# Designing a minibinder against a DUF6950 family protein

The target is a DUF6950 family protein from Mangrovicoccus sp. HB161399.

Target sequence: MPSSTWCRASRRRSLRLARDRFWPRLLADELAAWEGRPFSWGTADCFQLAHSTARAMGLRPAALEGLPGYADEAGAVAVMQHLGAGTFAGAVDAVWDRIPIALAQRGDWIMADAAGTTGCLGIVAGRRAVFMHPARGLSHINIGKDWLAWAAR

Starting binder: MTKKQFKSLKEDEGFDIEKFSDYLTPAQVKEFKKALKNAKTPEELEEAYALSNKAFDEILEANL

Co-folded model of the target and the binder:
């Protein structure tokens, strides 16, 4: 029985209710709290940024429940590969629906350099995206037209 | 909400309206931009969001 299809096929109830009603301010508050935060695997990296902003907007996707912690790059890669059957893009596919980059809105997840098994996960933050850079922390980058995007909603 | 945050939220919403403009009627775009421009309090800004984001969610749903 295709439970995911039937859940999504309840079309009227899926219309716009995943995010908190006040999600634009909640997202802005969360991003402001990340400003100046030093990069740290397992607590303040690209995945933790994306997850934290989704939680701030009131989102609790089942695919992210119970994921193991990690403390270094290898651990982060292992968690993402496990979730996504070997790729970072596949990991995000397990959480959200893929959408055209042109329809990505603030708070949606995006990925640069996703041609291989990894990629740079970030969040649409307005006209630009934000990423957690290991040296610079929260970094604002112009969105590439060939990036992957997902509806975090 | 700080004055800087208020201005930034308006700017970001304006960009979202422009991004979705190919899927909106000219009347919708004008209506959403007017509501955004006229919003002077955080409450008015949230009302403007509710208006435009309902339309954005409908566009996204149609493309899923």
């Amino acid at each position: 029985m295709p439970s995911s299809t039937w859940c999504r096929a309840s079309r009227r109830r899926s219309l716009r209710l995943a995010r908190d009603r006040f999600w634009p301010r909640l997202l802005a508050d969360e991003l402001a709290a990340w400003e100046g935060r030093p990069f740290s695997w397992g607590t303040a990296d690209c995945f933790q940024l994306a997850h934290s902003t989704a939680r701030a907007m009131g989102l609790r996707p089942a695919a992210l429940e119970g994921l193991p912690g990690y403390a270094d790059e290898a651990g982060a890669v292992a968690v993402m590969q496990h979730l996504g059957a070997g790729t970072f893009a596949g990991a995000v596919d397990a959480v959200w629906d893929r959408i055209p980059i042109a329809l990505a809105q603030r708070g949606d997840w995006i990925m640069a350099d996703a041609a291989g098994t990894t990629g740079c996960l970030g969040i649409v933050a307005g006209r630009r995206a934000v990423f957690m850079h290991p040296a610079r922390g929260l970094s604002h980058i112009n969105i590439g037209k060939d990036w992957l995007a997902w509806a975090a909603r | 909400m700080t004055k800087k945050q208020f201005k930034s939220l308006k700017e970001d919403e304006g960009f979202d309206i422009e991004k979705f403009s190919d899927y909106l009627t000219p009347a919708q775009v004008k209506e959403f931009k007017k509501a955004l421009k006229n919003a002077k309090t955080p409450e008015e800004l949230e009302e403007a969001y509710a208006l435009s984001n309902k339309a954005f969610d409908e566009i996204l749903e149609a493309n899923l």

Every structure and binding outcome here is a computational prediction, and none comes from an assay.

## Helix 1 and the N-terminus

Trial 1. Which direction does predicted binding move with F20L?

Result: It stays flat. The binder's Phe20, in helix 1, packs against target Leu103 and Gln105. Leucine keeps only the Leu103 contact, which apparently suffices here. The starting design remains the parent, the best design so far.

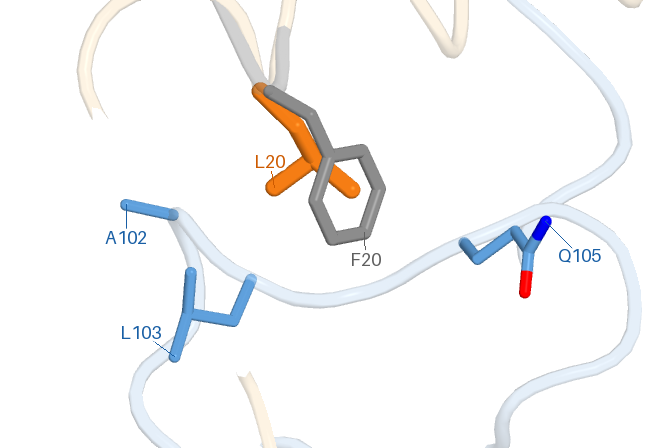
F20L beside target Ala102, Leu103 and Gln105, with the old side chain gray, the new one orange and target residues blue. The close-ups each come from a single predicted structure, whose polar contacts are dashed; only those that persist from model to model count as bonds in the text.

Trial 2. Weaker or stronger in the prediction: the binder with D16Y?

Result: Stronger. Asp16 in binder helix 1 hydrogen-bonds to target Gln105 and forms a salt bridge with Arg106. Tyrosine gives these up, but packs against Gln105, Arg106 and Gly126 and hydrogen-bonds to the Gly126 backbone. A broad ring with a polar tip seems to suit these loops better than a short acid. D16Y enters the parent.

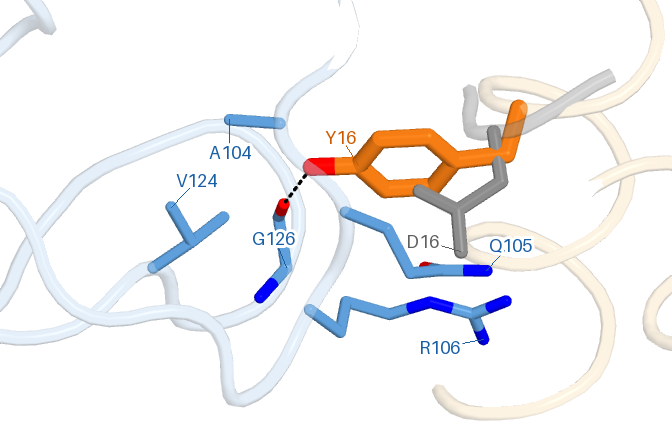
D16Y with target Gln105, Arg106 and Gly126.

Trial 3. Is M1Q expected to increase affinity for the target?

Result: No; no change is expected. At the binder's N-terminus, glutamine rests against target Arg25 as methionine does, so this contact seems not to need a hydrophobic residue. The parent keeps Met1.

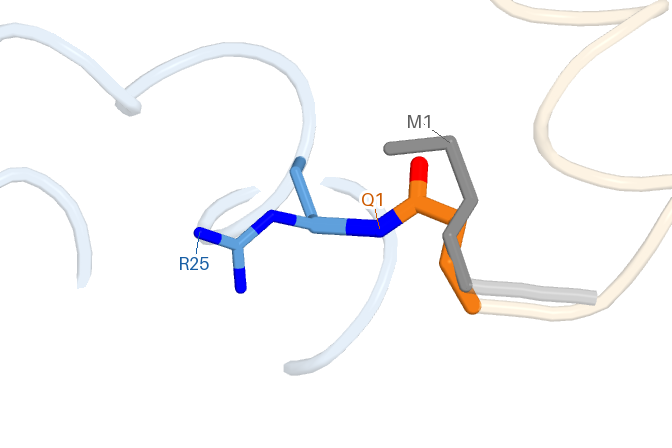
M1Q beside target Arg25.

Trial 4. Does F20L strengthen predicted binding now that the parent carries Tyr16?

Result: No, binding gets weaker, and Phe20 stays. Leucine still touches target Leu103, but contacts shift elsewhere: binder Asp12 takes over from Glu13 in pairing with target Arg106, and binder Leu60 leaves target Arg153. The cause is unclear, but a replacement tolerated in one background can be costly in another.

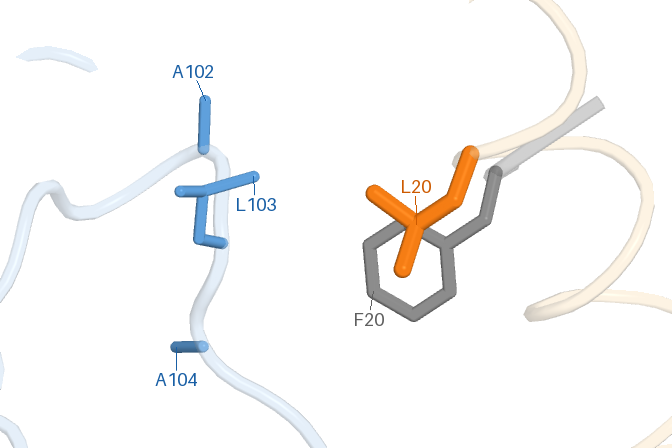
F20L with target Ala102, Leu103 and Ala104.

Trial 5. Which direction does predicted binding move with Y16H?

Result: Sharply downward. Histidine at this binder position packs only against target Gln105, losing Arg106 and Gly126, backbone hydrogen bond included. Its smaller ring probably cannot span the same distance, so being aromatic is not enough. Tyr16 stays.

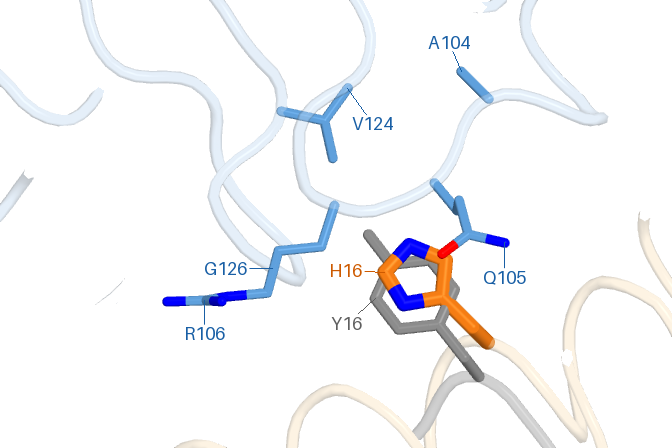
Y16H with target Gln105, Arg106 and Gly126.

Trial 6. Weaker or stronger in the prediction: the binder with F15R?

Result: Much weaker. Phe15 in binder helix 1 lies against target Arg127, an arrangement that suits an aromatic ring. Arginine also packs there but brings positive charges close together, and repulsion is the likely cost. The parent keeps Phe15.

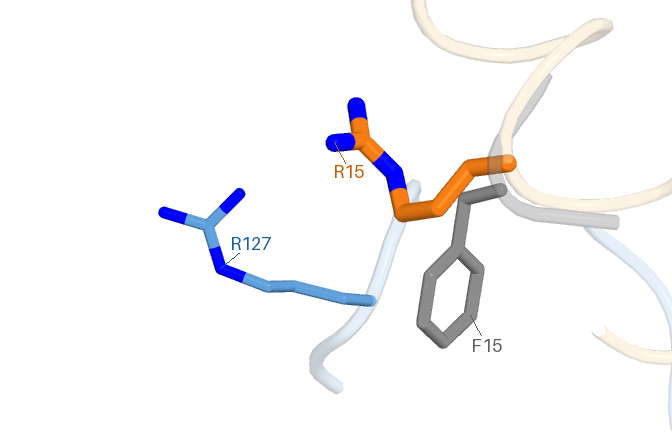
F15R beside target Arg127.

Trial 7. Is D12Q expected to increase affinity?

Result: No; it should stay about the same. Asp12 in binder helix 1 packs against target Arg106 and Gly126, and glutamine does likewise. The charge seems dispensable, perhaps because binder Glu13 supplies the salt bridge to Arg106. The parent is unchanged.

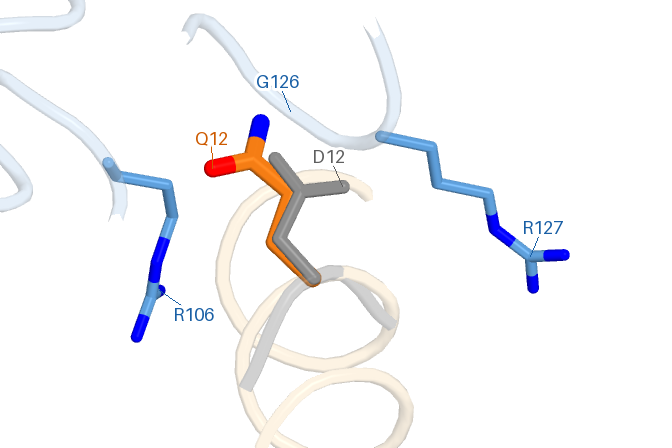
D12Q with target Arg106, Gly126 and Arg127.

## The far end of helix 3

Trial 8. Does L60F strengthen predicted binding?

Result: No, binding gets weaker. The binder's Leu60 sits against target Ile99, Leu103 and Arg153. Phenylalanine reaches Ala151 but loses Leu103, as does binder Asn63. The rigid ring seems to fit this largely hydrophobic patch less well than leucine, which stays.

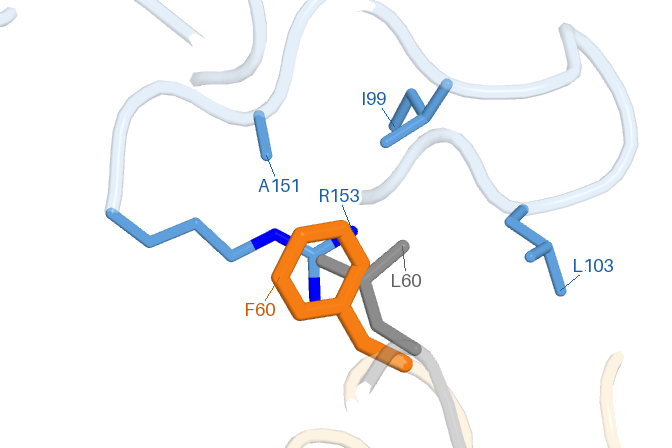
L60F among target Ile99, Leu103, Ala151 and Arg153.

Trial 9. Which direction does predicted binding move with E61D?

Result: Neither way. The binder's Glu61 packs against target Arg16 and forms a salt bridge with it. The shorter aspartate loses the packing but keeps the bridge, suggesting that the packing adds little. The parent keeps Glu61.

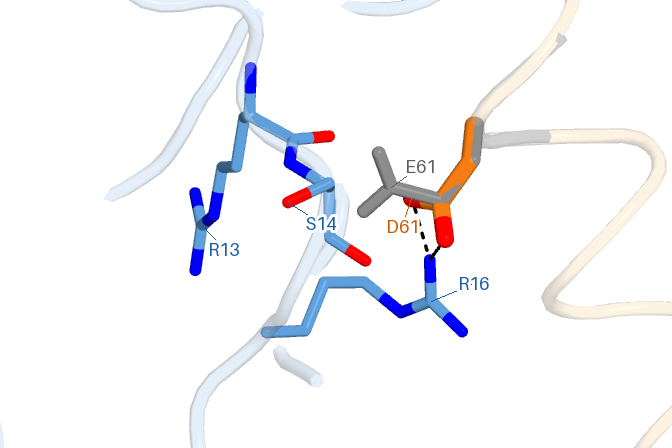
E61D near target Arg13, Ser14 and Arg16.

## The target-facing side of helix 1

Trial 10. Weaker or stronger in the prediction: the binder with Y16S?

Result: Weaker, so the binder keeps Tyr16. Serine only grazes target Gln105 and Arg106 and loses Gly126, so a hydroxyl without the ring's reach appears insufficient. The contacts do not explain why serine costs less than histidine.

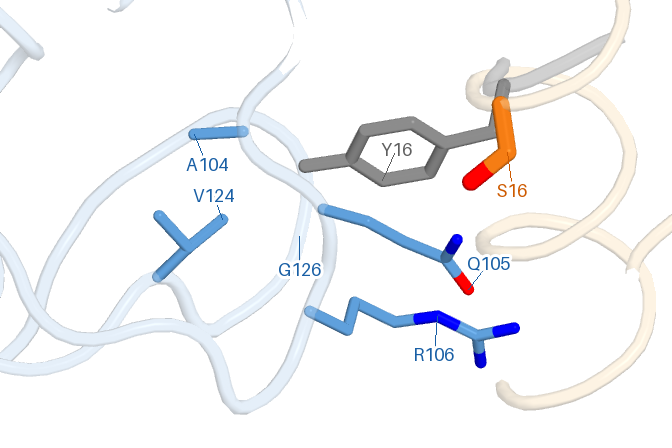
Y16S with target Gln105, Arg106 and Gly126.

Trial 11. Is Q5H expected to increase affinity?

Result: No; a decrease is expected. Gln5, early in binder helix 1, hydrogen-bonds to Asp29 on a target helix. Histidine loses that bond and only brushes Ala28, Asp29 and Ala32. Its ring may settle poorly against this surface. Gln5 stays.

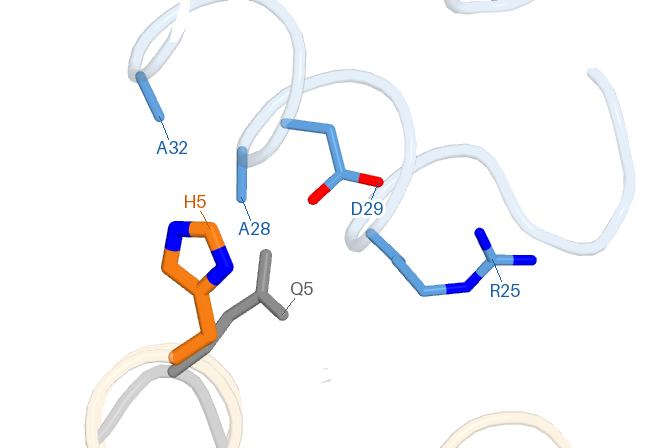
Q5H facing target Ala28, Asp29 and Ala32.

Trial 12. Does Q5Y strengthen predicted binding?

Result: No, binding gets far weaker. Tyrosine loses the hydrogen bond to target Asp29 and finds no stable contact in exchange. The larger ring may be harder still to accommodate at this binder position, and the parent is unchanged.

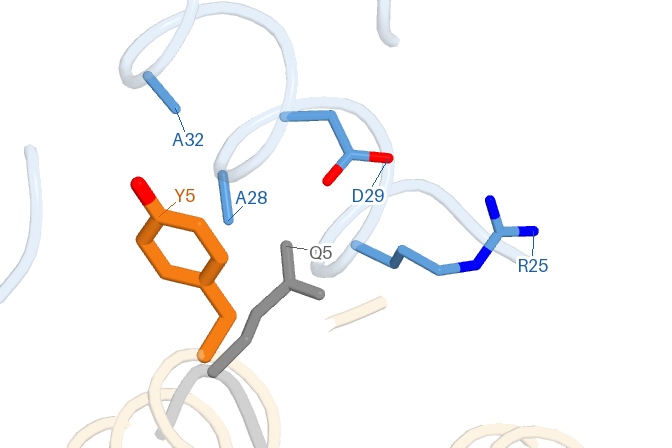
Q5Y near target Arg25, Ala28, Asp29 and Ala32.

Trial 13. Which direction does predicted binding move with Q5L?

Result: It holds level, and the binder keeps Gln5. Leucine cannot hydrogen-bond to target Asp29 either, and makes only glancing contact with Arg25, Ala28 and Asp29. The bond therefore looks dispensable, which points to ring shape or bulk as the trouble with histidine and tyrosine.

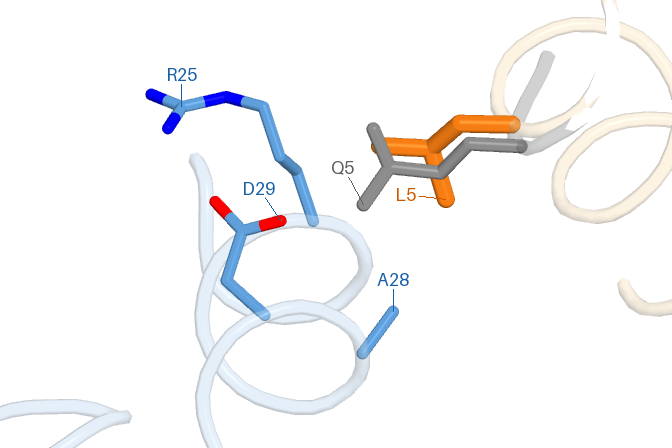
Q5L facing target Arg25, Ala28 and Asp29.

## Charged and packing contacts across the two helices

Trial 14. Weaker or stronger in the prediction: the binder with D57E?

Result: Neither. Asp57 in binder helix 3 forms a salt bridge with target Arg153, and the longer glutamate preserves it. Binder Asn53 loses its hydrogen bond to target Gln105, with no evident net cost. Either acid seems to serve, and Asp57 stays.

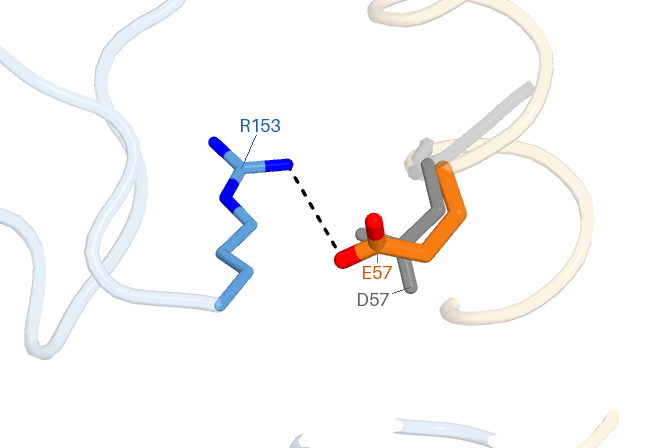
D57E beside target Arg153.

Trial 15. Is L9F expected to increase affinity?

Result: No; a large decrease is expected. Leu9 in binder helix 1 nestles against target Pro24 and Arg25, while phenylalanine holds only Pro24. The size of the drop suggests a snug site that the ring fits badly. The parent keeps Leu9.

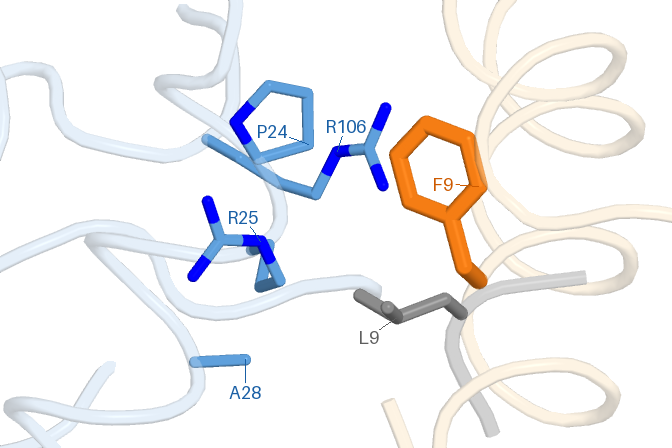
L9F with target Pro24, Arg25, Ala28 and Arg106.

Trial 16. Does F20K strengthen predicted binding?

Result: No, binding gets much weaker. Lysine still packs against target Leu103 and adds a hydrogen bond to its backbone, but places a positive charge near target Arg153. Binder Lys19 also loses its bond to the backbone of target Ala104. Repulsion probably compounds the loss of the ring, and Phe20 stays.

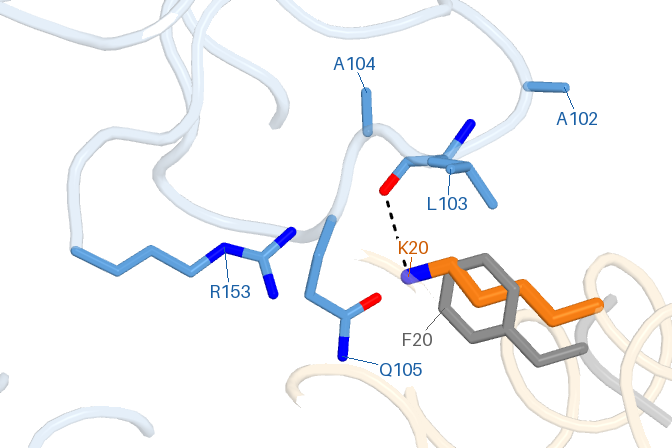
F20K with target Leu103, Ala104 and Arg153.

Trial 17. Which direction does predicted binding move with Y23K?

Result: Nowhere; it stays flat. Tyr23 in binder helix 1 also leans on target Leu103, and lysine keeps that contact, presumably through its hydrocarbon stem. Unlike at position 20, it meets no like charge on the target. The parent keeps Tyr23.

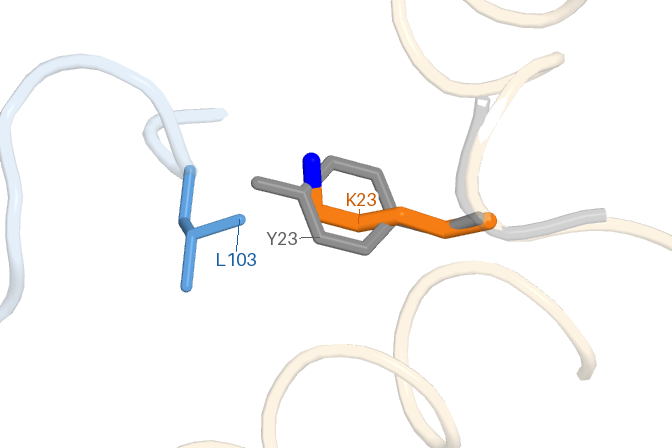
Y23K beside target Leu103.

Trial 18. Weaker or stronger in the prediction: the binder with Y49Q?

Result: Stronger. Tyr49 in binder helix 3 packs against target Pro24. Glutamine keeps that contact, and binder Asn53, a turn away, gains a hydrogen bond to target Arg106. The slimmer side chain may let this stretch of helix settle more favorably. Y49Q is carried forward.

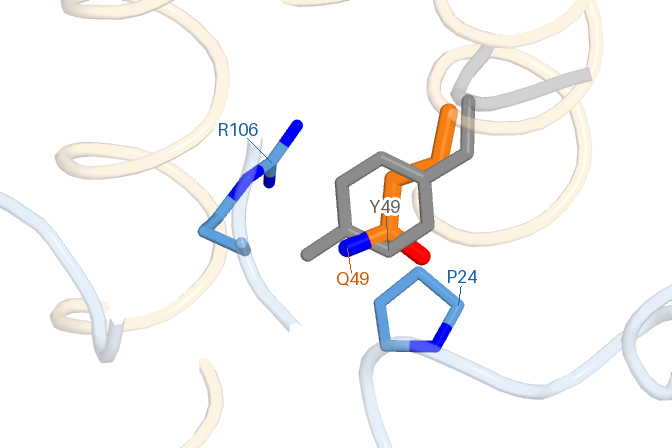
Y49Q with target Pro24 and Arg106.

## What the target wants from a binder

The best design carries D16Y+Y49Q and is predicted to bind far better than the starting binder, with a confidently modelled interface.

Final binder: MTKKQFKSLKEDEGFYIEKFSDYLTPAQVKEFKKALKNAKTPEELEEAQALSNKAFDEILEANL

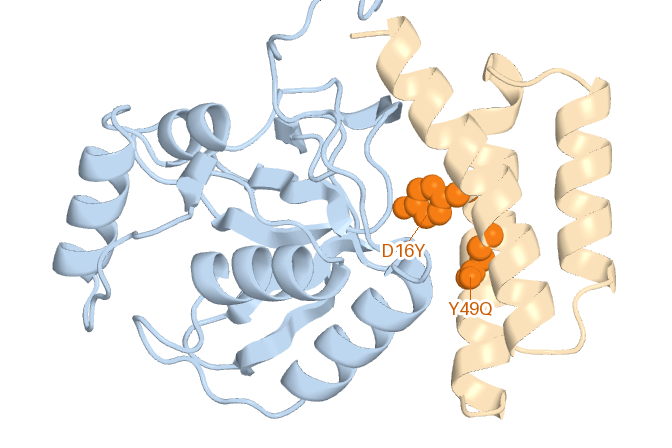
The final complex, with the target pale blue, the binder pale orange and the side chains that differ from the start shown as orange spheres.

On binder helix 1, the predictions favor tyrosine at 16, long enough to lie against target Arg106 and hydrogen-bond to the Gly126 backbone. They favor phenylalanine at 15 against target Arg127, phenylalanine at 20 against Leu103, and leucine at 9 against Pro24 and Arg25.

On helix 3, they favor leucine at 60 against target Ile99, Leu103 and Arg153, and glutamine over tyrosine at 49 beside Pro24. Binder acids at 13, 57 and 61 pair with target Arg106, Arg153 and Arg16, though no trial removes those charges. Either acid serves at 57 and 61, and positions 1, 12 and 23 each tolerate the replacement tried.

The predictions argue against positive charge at binder positions 15 and 20, close to target arginines, and against shrinking Tyr16 or, once it is present, Phe20. They also disfavor rings at 5, 9 and 60, where non-aromatic side chains fare better.